# Nanobody variants against platelet-activating factor acetylhydrolase IB

The target is the platelet-activating factor acetylhydrolase IB subunit from Alteromonadaceae, or possibly one domain of it.

Target sequence: MRLFTRLSFLMAIAVYCCDILAHAQSAQESLTAMSPAPLTENFAKPWWIPRHQQKLDDIKTRADEIKLVFIGDSITHAWENRGKQEWATHFAPRGALNLGFNGDRTENVLWRIEHGELDGLSPELVVLMIGTNNTGHRQDPPAHTAAGITAIVDEIHERLPDSHILLHAILPRGKTADSPLRQLNTQVNQLIEPLAERPHVSWLDVSSLFMTDDGRIERTVMSDFLHPNAEQYSVWAEALEPHISRLMSPLHDGD

Starting nanobody, numbered sequentially along the chain: DVQLVESGGGLVQPGGSLRLSCAASGRTSSLYFMGWFRQAPGKEREFIGAISLGSGRTYYAVSEKGRFTISRDNSKNTLYLQMNSLRPEDTAVYYCAALSWDYDPDDPEFYDYWGQGTLVTVSS

Predicted structure:
Amino acid sequence: MRLFTRLSFLMAIAVYCCDILAHAQSAQESLTAMSPAPLTENFAKPWWIPRHQQKLDDIKTRADEIKLVFIGDSITHAWENRGKQEWATHFAPRGALNLGFNGDRTENVLWRIEHGELDGLSPELVVLMIGTNNTGHRQDPPAHTAAGITAIVDEIHERLPDSHILLHAILPRGKTADSPLRQLNTQVNQLIEPLAERPHVSWLDVSSLFMTDDGRIERTVMSDFLHPNAEQYSVWAEALEPHISRLMSPLHDGD
Amino acid sequence: DVQLVESGGGLVQPGGSLRLSCAASGRTSSLYFMGWFRQAPGKEREFIGAISLGSGRTYYAVSEKGRFTISRDNSKNTLYLQMNSLRPEDTAVYYCAALSWDYDPDDPEFYDYWGQGTLVTVSS
Repeated sequence: MRLFTRLSFLMAIAVYCCDILAHAQSAQESLTAMSPAPLTENFAKPWWIPRHQQKLDDIKTRADEIKLVFIGDSITHAWENRGKQEWATHFAPRGALNLGFNGDRTENVLWRIEHGELDGLSPELVVLMIGTNNTGHRQDPPAHTAAGITAIVDEIHERLPDSHILLHAILPRGKTADSPLRQLNTQVNQLIEPLAERPHVSWLDVSSLFMTDDGRIERTVMSDFLHPNAEQYSVWAEALEPHISRLMSPLHDGD
Repeated sequence: DVQLVESGGGLVQPGGSLRLSCAASGRTSSLYFMGWFRQAPGKEREFIGAISLGSGRTYYAVSEKGRFTISRDNSKNTLYLQMNSLRPEDTAVYYCAALSWDYDPDDPEFYDYWGQGTLVTVSS
């Protein structure tokens, strides 16, 4: 009698706790920032799906070579143009794949992951920087953006359990420390930094490279106070190099 | 193809209140923010606050201490600035502005559309 009664009581508690957790999980998953969706804005219609398909084709042909993956938005995408020289010097020799898509928010990255952009890969390191467009497009509450980033980190780890994640702080934006969208990005960074307590996640914040001591962004760094200028990609690549080198297997000197 | 027309300026005594209006017309569906700025004689244009047209959230300059409130009437496409406890240093031309890009709303350089301004004079 007492064993069956205790077992039934414990099972009832477990079911009740699972229902509470399921409802909390379901509510979290209904947030726009966590709900996988393609980028459907008019500016993206001509190229977003085609670029996705191109990246899937690249993965099919290069999967064994890809050891380093960058995931992000326009700032990550621009390693293919503003940062092209630095990419060729610092990241291409490591078998790098650029999954930066102009205009992407957290939900768009989730969609691309669900639609094959990590399939067949075994990278050593994934560099993730995303969220400034959640801030810019919608002014998402920082907790919502942080939930979207957490969902991306979870999806990366679920699909790539042997990969390390370098979680990159969202870059500062806006002319001064008082800029409203600057403050939103800062708050998101504060909420996601604790993800680096996970053994497969490291945190990197190089925001000081982009600001004066009093928090201003100079036009020589970002002419529009959002996107780094080409020269700043050199500064940024040099800052990234030791962290990427520490988290990856050493490059072999060629004969 | 967005036009902004401010109204409601005038002379008010210190401690008084004033409500400014900004009627927006044209292609307003592409806008990210609408904001209020002011410019006192001999000074640069100063950010007061803005409202996101997507989220409805308001953002105020750090220097504002709750005397000013921004609101919007979506049915009339009209932005408001409620100003309370006015002081002589609030004397300025007040501008409504609209931003069609997702840049930070406190930088006047990125606002695409501007009203012609309405003068507010606070004097005893």

None of these nanobodies has been made or assayed, and all structures and effects on binding are predictions.

## The CDR3 periphery and the surface around target Gln139

The first step, D107Y in CDR3, sends computed binding sharply down. The binder's Asp107 only grazes target Lys175 and Phe225, yet with tyrosine there the nanobody can no longer be placed reliably on the target. A small acidic group may suit the neighboring lysine better than a bulky ring does, although such light contacts hardly explain a loss this large. The starting sequence remains the working design.

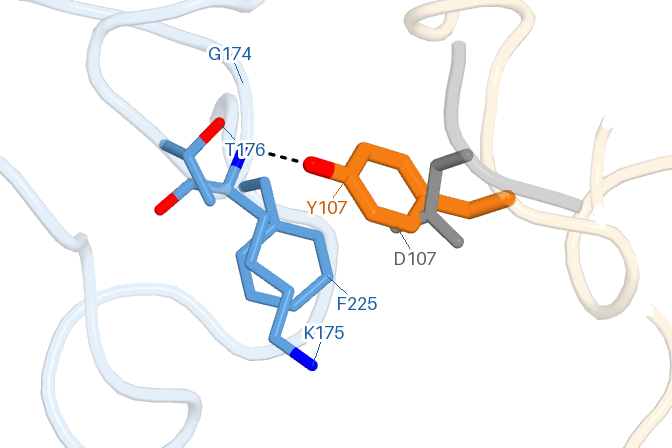
The D107Y swap, with the old side chain in gray, the new one in orange, and target Gly174, Lys175, Thr176 and Phe225 in blue. Throughout, dashed lines are the polar contacts of just the one model drawn; the discussion ignores those that don't recur across predictions.

In CDR1, F33H is strongly disfavored by the calculation. The binder's Phe33 rests against target Gln139, whereas the histidine variant has no dependable binding geometry. Histidine keeps a flat ring but is smaller and more polar, which suggests that the position relies on the broad nonpolar face of phenylalanine.

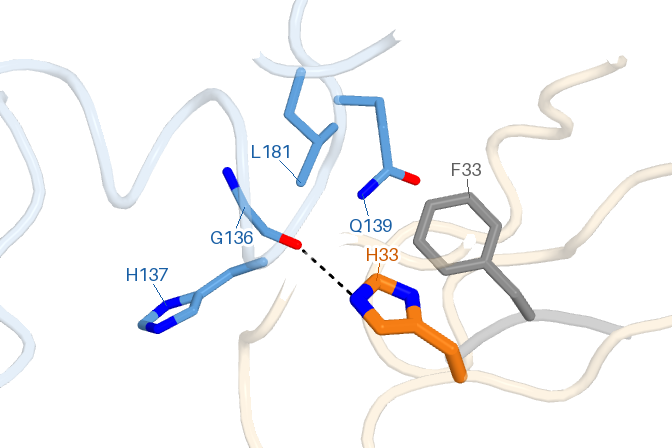
F33H beside target Gly136, His137, Gln139 and Leu181.

The CDR2 swap Y59R is expected to reduce affinity greatly. Tyr59 of the binder lies against target Gln139 and Pro180, and its replacement leaves the complex poorly defined. Aromatic rings often stack well on proline, and a flexible, positively charged arginine probably cannot supply the same surface.

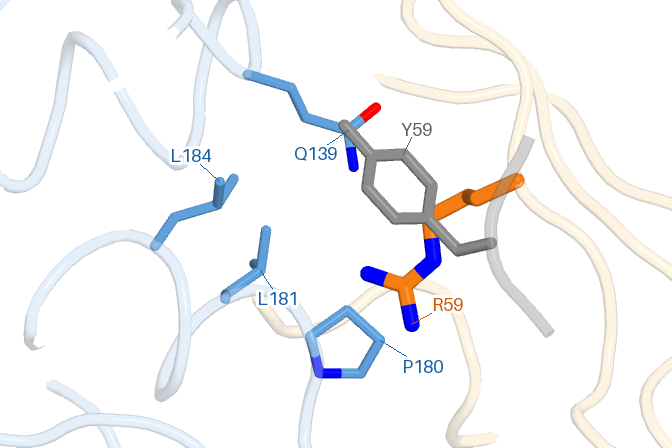
Y59R with target Gln139, Pro180, Leu181 and Leu184.

With R57Y, in the same loop, computed binding goes down, though less steeply. The binder's Arg57 donates a hydrogen bond to the backbone of target Gln139 and leans on target Pro141. No trustworthy contacts can be assigned to the tyrosine. Its ring could in principle cover a proline, but it may lack the reach and flexibility that bring arginine to the backbone carbonyl. The working design is still unchanged.

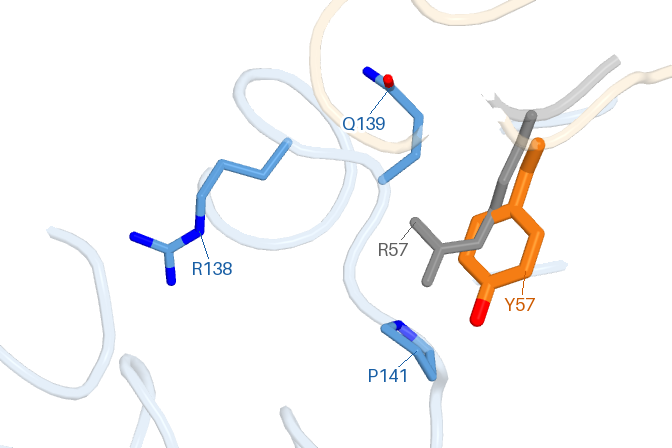
R57Y near target Arg138, Gln139 and Pro141.

## The center of the CDR3 contact

The next step combines two CDR3 swaps, D104I+F110L, and the calculation disfavors the pair by a wide margin. The binder's Asp104 forms a salt bridge with target Arg173, makes hydrogen bonds to the backbone of target Gly174 and Leu181, and fits against those residues and Ser179. Its Phe110 lies on target Asp224 and Phe225.

The variant has no well-defined bound arrangement. Isoleucine cannot reproduce the polar interactions of a carboxylate, and leucine offers less flat surface than phenylalanine. Either change could be responsible, and this step cannot separate them.

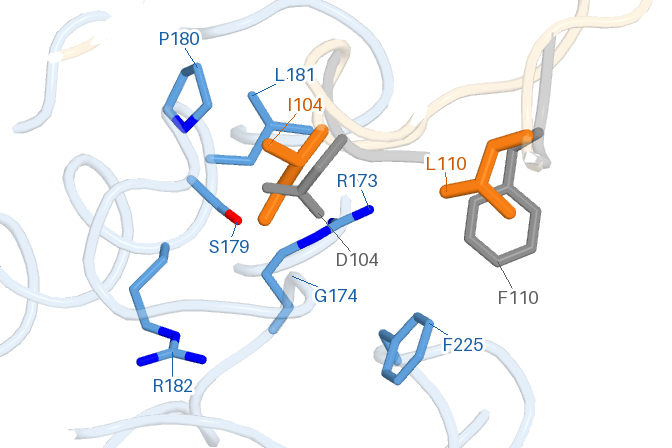
D104I+F110L overlaid on the earlier design's pose, with target Arg173, Gly174, Ser179, Leu181 and Phe225 among the residues drawn.

D102P, also in CDR3, is expected to enhance affinity. The binder's Asp102 sits against target Gly136 and His137, hydrogen-bonds to that histidine, and bonds through its own backbone to target Arg173. Proline gives up the hydrogen bond to the histidine but preserves both the packing and the backbone bond. Since no new contact appears, the gain plausibly comes from the ring holding the loop in a shape suited to binding, or from no longer having to strip water from a charged group. Pro102 enters the working design.

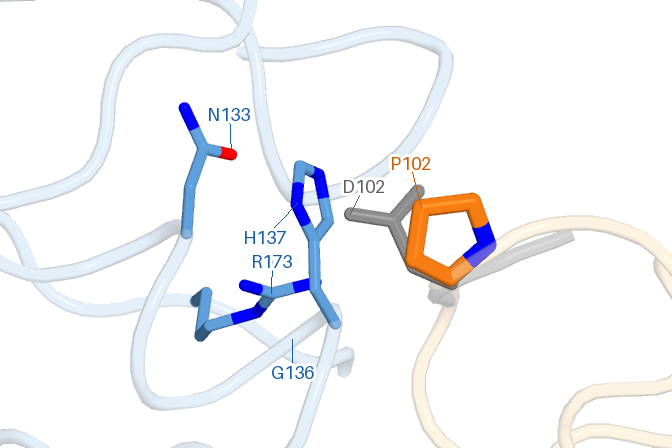
D102P alongside target Asn133, Gly136, His137 and Arg173.

Computed binding drops steeply with the neighboring swap, Y103E. The binder's Tyr103 hydrogen-bonds to target Asp224 while resting on that residue and on Leu226. The glutamate variant cannot be positioned with confidence. It removes the aromatic surface and would bring a negative charge toward the target's aspartate, so lost packing and repulsion may both contribute. Tyrosine stays.

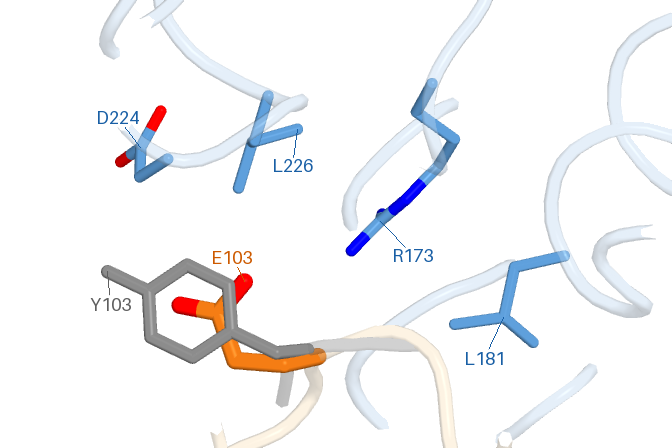
Y103E superimposed on the earlier design's pose, with target Arg173, Leu181, Asp224 and Leu226.

Further along CDR3, P105V is heavily disfavored by the calculation. The binder's Pro105 nestles against target Pro180 and Leu181 at the start of a helix, and the valine variant yields no reliable complex. Valine is similarly small and nonpolar, so hydrophobicity alone appears insufficient. The shape of the ring, or its restraint on the backbone, is probably what matters, and the proline is retained.

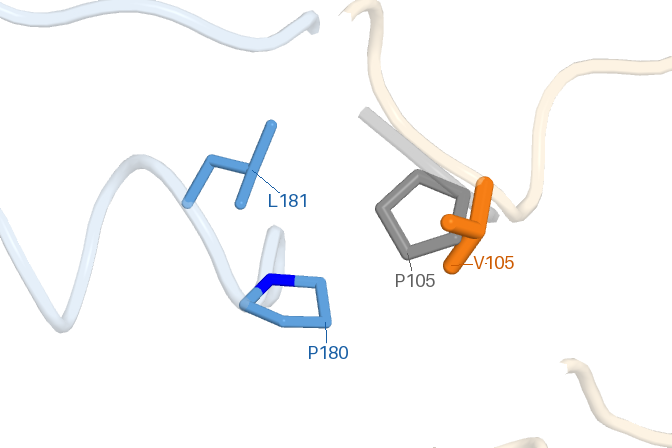
P105V facing target Pro180 and Leu181.

## Contacts near target Ser179, Gln139 and His137

G54S+D106S alters CDR2 and CDR3 together, and computed binding goes up. The binder's Gly54 has no persistent contact with the target, whereas Ser54 hydrogen-bonds to target Gln139. Its Asp106 hydrogen-bonds to target Ser179 and presses against Ser179 and Pro180, which the new Ser106 only brushes.

The interface also shifts elsewhere. Binder Arg57 gains a salt bridge with target Glu29, while binder Asp104 loses its salt bridge with target Arg173 and its bond to the backbone of target Gly174. The new polar contacts may outweigh these losses, but this comparison cannot credit either serine alone. Both are carried forward with Pro102.

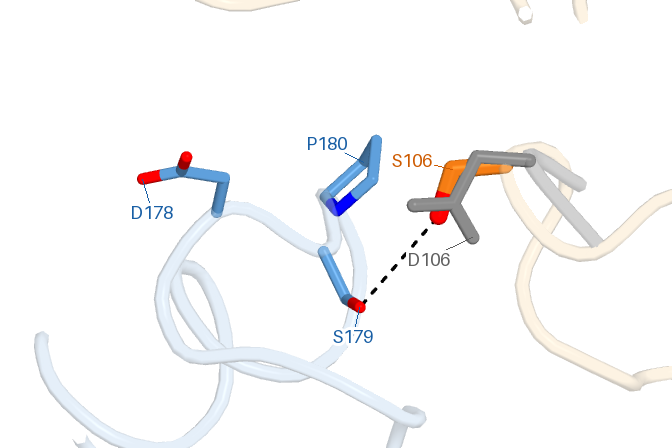
The D106S swap beside target Asp178, Ser179 and Pro180.

Back in CDR1, Y32E is expected to reduce affinity severely. The binder's Tyr32 lies against target His137, and with glutamate the placement of the nanobody becomes uncertain. The likely reading is that this histidine is better served by an aromatic neighbor than by a smaller, strongly hydrated acid. The swap is discarded.

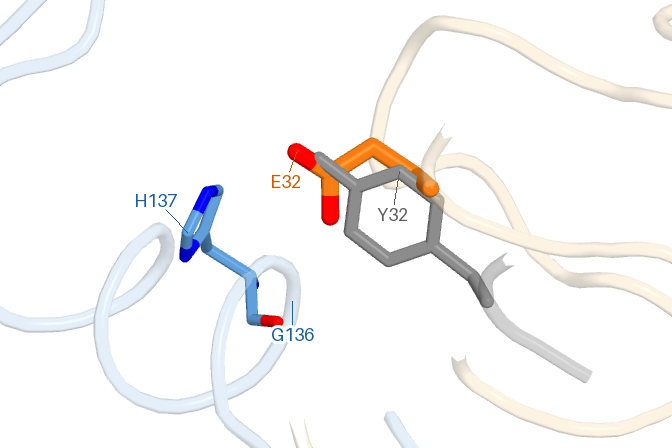
Y32E next to target Gly136 and His137.

## CDR3 from its center to its flanks

The calculation strongly disfavors D104H. In the working design, the binder's Asp104 still fits against target Gly174, Ser179 and Leu181 and accepts a hydrogen bond from the backbone of that leucine. The histidine variant gives no credible bound structure. Because the salt bridge is already absent, the value of aspartate seems to lie elsewhere: a compact carboxylate suits the exposed backbone amides at the start of a helix, where a larger ring may not fit. Aspartate is kept.

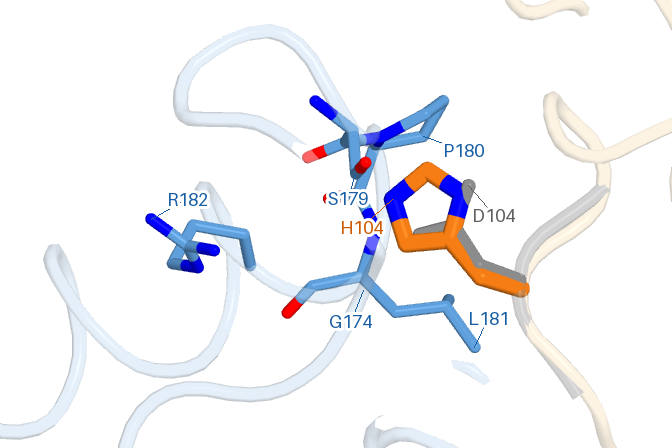
D104H laid over the earlier design's pose, with target Gly174, Ser179, Pro180, Leu181 and Arg182.

With Y103Q, computed binding falls far below that of the working design. Glutamine hydrogen-bonds to the backbone of target Asp224, but the tyrosine's bond to that side chain disappears, as does its packing against target Asp224 and Leu226. The salt bridge between binder Arg57 and target Glu29 is also lost. Since neutral glutamine and charged glutamate both fare badly, repulsion cannot be the whole explanation at this position. The missing aromatic ring is the more likely common cause.

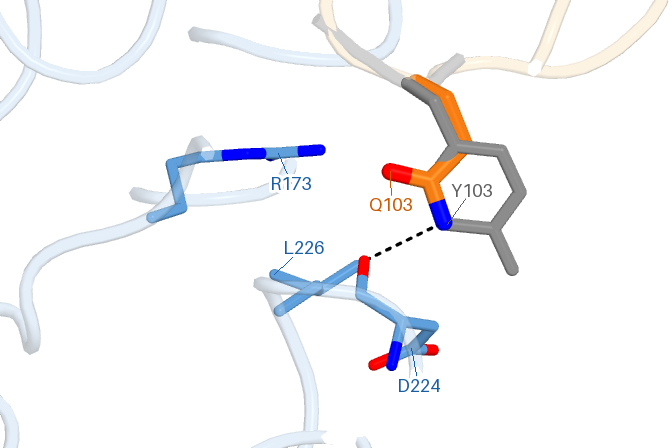
Y103Q among target Arg173, Asp224 and Leu226.

The CDR3 swap P108E is favored by the calculation. Neither the old proline nor the new glutamate keeps a lasting contact with the target, so the contacts do not explain the gain. An effect on loop shape or overall charge is possible but unproven. Glu108 joins Ser54, Pro102 and Ser106 in the working design.

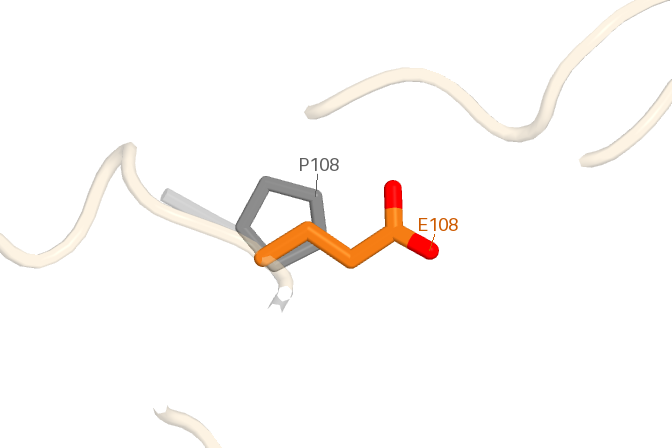
P108E, with no target residue close enough to be drawn.

S106D restores the starting residue at its position and is expected to reduce affinity. In the current working design, the binder's Ser106 hydrogen-bonds to target Ser179, whereas aspartate merely skims target Ser179 and Pro180. Binder Asp104 recovers its salt bridge with target Arg173 but loses its packing against target Ser179.

This step isolates position 106 and supports keeping serine in this background, perhaps because a small neutral hydroxyl sits more easily in an already acidic loop. It also shows that regaining a salt bridge need not improve a design.

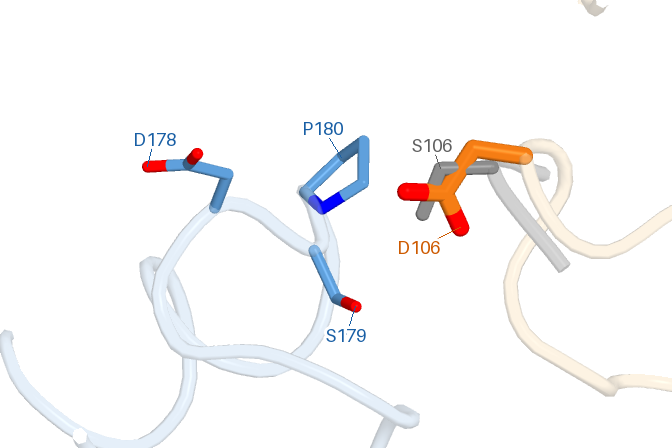
S106D with target Asp178, Ser179 and Pro180.

F110Y adds a hydroxyl to a CDR3 ring, and computed binding goes down sharply. Like the binder's Phe110, the tyrosine lies on target Asp224 and Phe225, and it adds a hydrogen bond to the backbone of target Ser223. The contacts therefore do not account for the loss. Shedding water from the hydroxyl, or shifting the ring to accommodate it, may cost more than the bond returns. Phenylalanine remains.

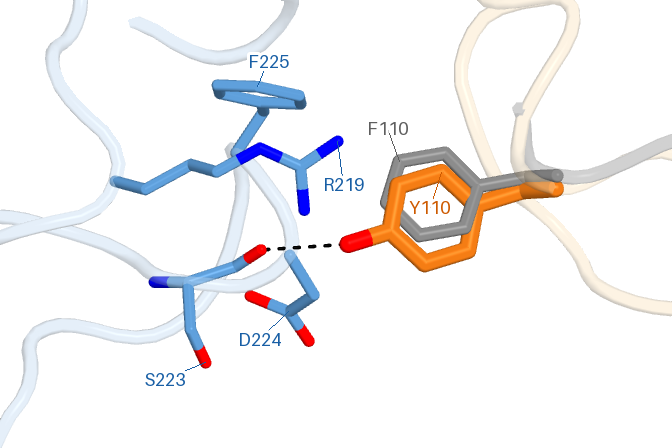
F110Y near target Arg219, Ser223, Asp224 and Phe225.

The calculation disfavors P102S. Serine preserves the proline's packing against target Gly136 and His137 and its backbone hydrogen bond to target Arg173, so the contacts do not distinguish the two. Proline has now outperformed both an acidic and a neutral polar residue. This points toward its rigidity or its nonpolar ring, beyond simple removal of a charge, and Pro102 stays.

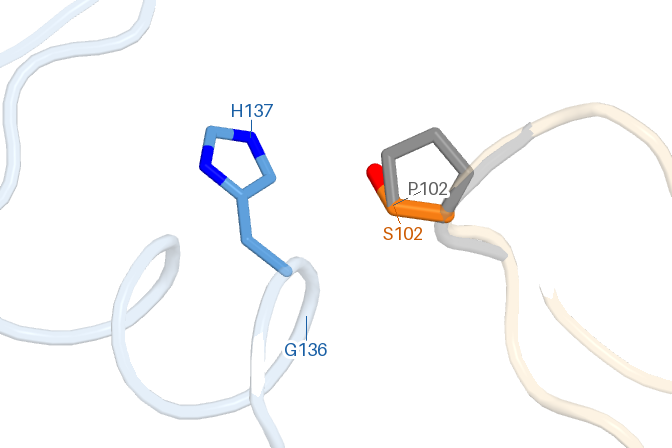
P102S against target Gly136 and His137.

## The interface as a whole

The best design in the series carries G54S+D102P+D106S+P108E. Its computed binding is far above that of the starting nanobody, and its interface is predicted with confidence.

Final sequence: DVQLVESGGGLVQPGGSLRLSCAASGRTSSLYFMGWFRQAPGKEREFIGAISLSSGRTYYAVSEKGRFTISRDNSKNTLYLQMNSLRPEDTAVYYCAALSWPYDPSDEEFYDYWGQGTLVTVSS

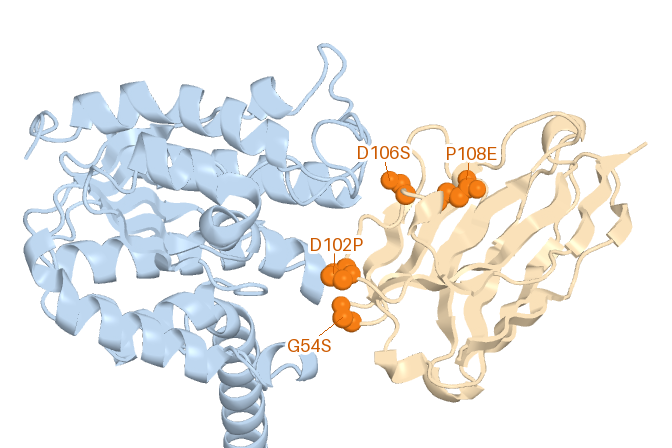
The whole final complex, with the target in pale blue, the binder in pale orange, and the side chains that differ from the start as orange spheres.

The predictions favor a binder that lays aromatic side chains on this target: Tyr32 on target His137, Phe33 on target Gln139, Tyr59 on target Pro180, and Tyr103 and Phe110 on the target loop from Asp224 to Leu226. Within CDR3 they favor prolines at 102 and 105, a compact aspartate at 104 that meets the backbone of target Leu181, and a neutral serine at 106 beside target Ser179. Glutamate is preferred to proline at 108, for reasons the contacts leave open.

In CDR2, the favored design surrounds target Gln139 with hydrogen bonds from Ser52, Ser54 and Ser55, while Arg57 reaches its backbone and Ser54 also bonds to the backbone of target His137. Binder Glu109 pairs with target Arg219, and framework Val62 touches target Asp178, although no step tests these two positions.

The calculations argue against trading the aromatic residues for charged or more polar ones, replacing the prolines at 102 and 105, putting bulky groups at 104 or 107, and substituting tyrosine for Arg57. They also caution against choosing a swap merely because it adds a hydrogen bond or salt bridge, since close fit and loop shape appear to count for at least as much on this surface.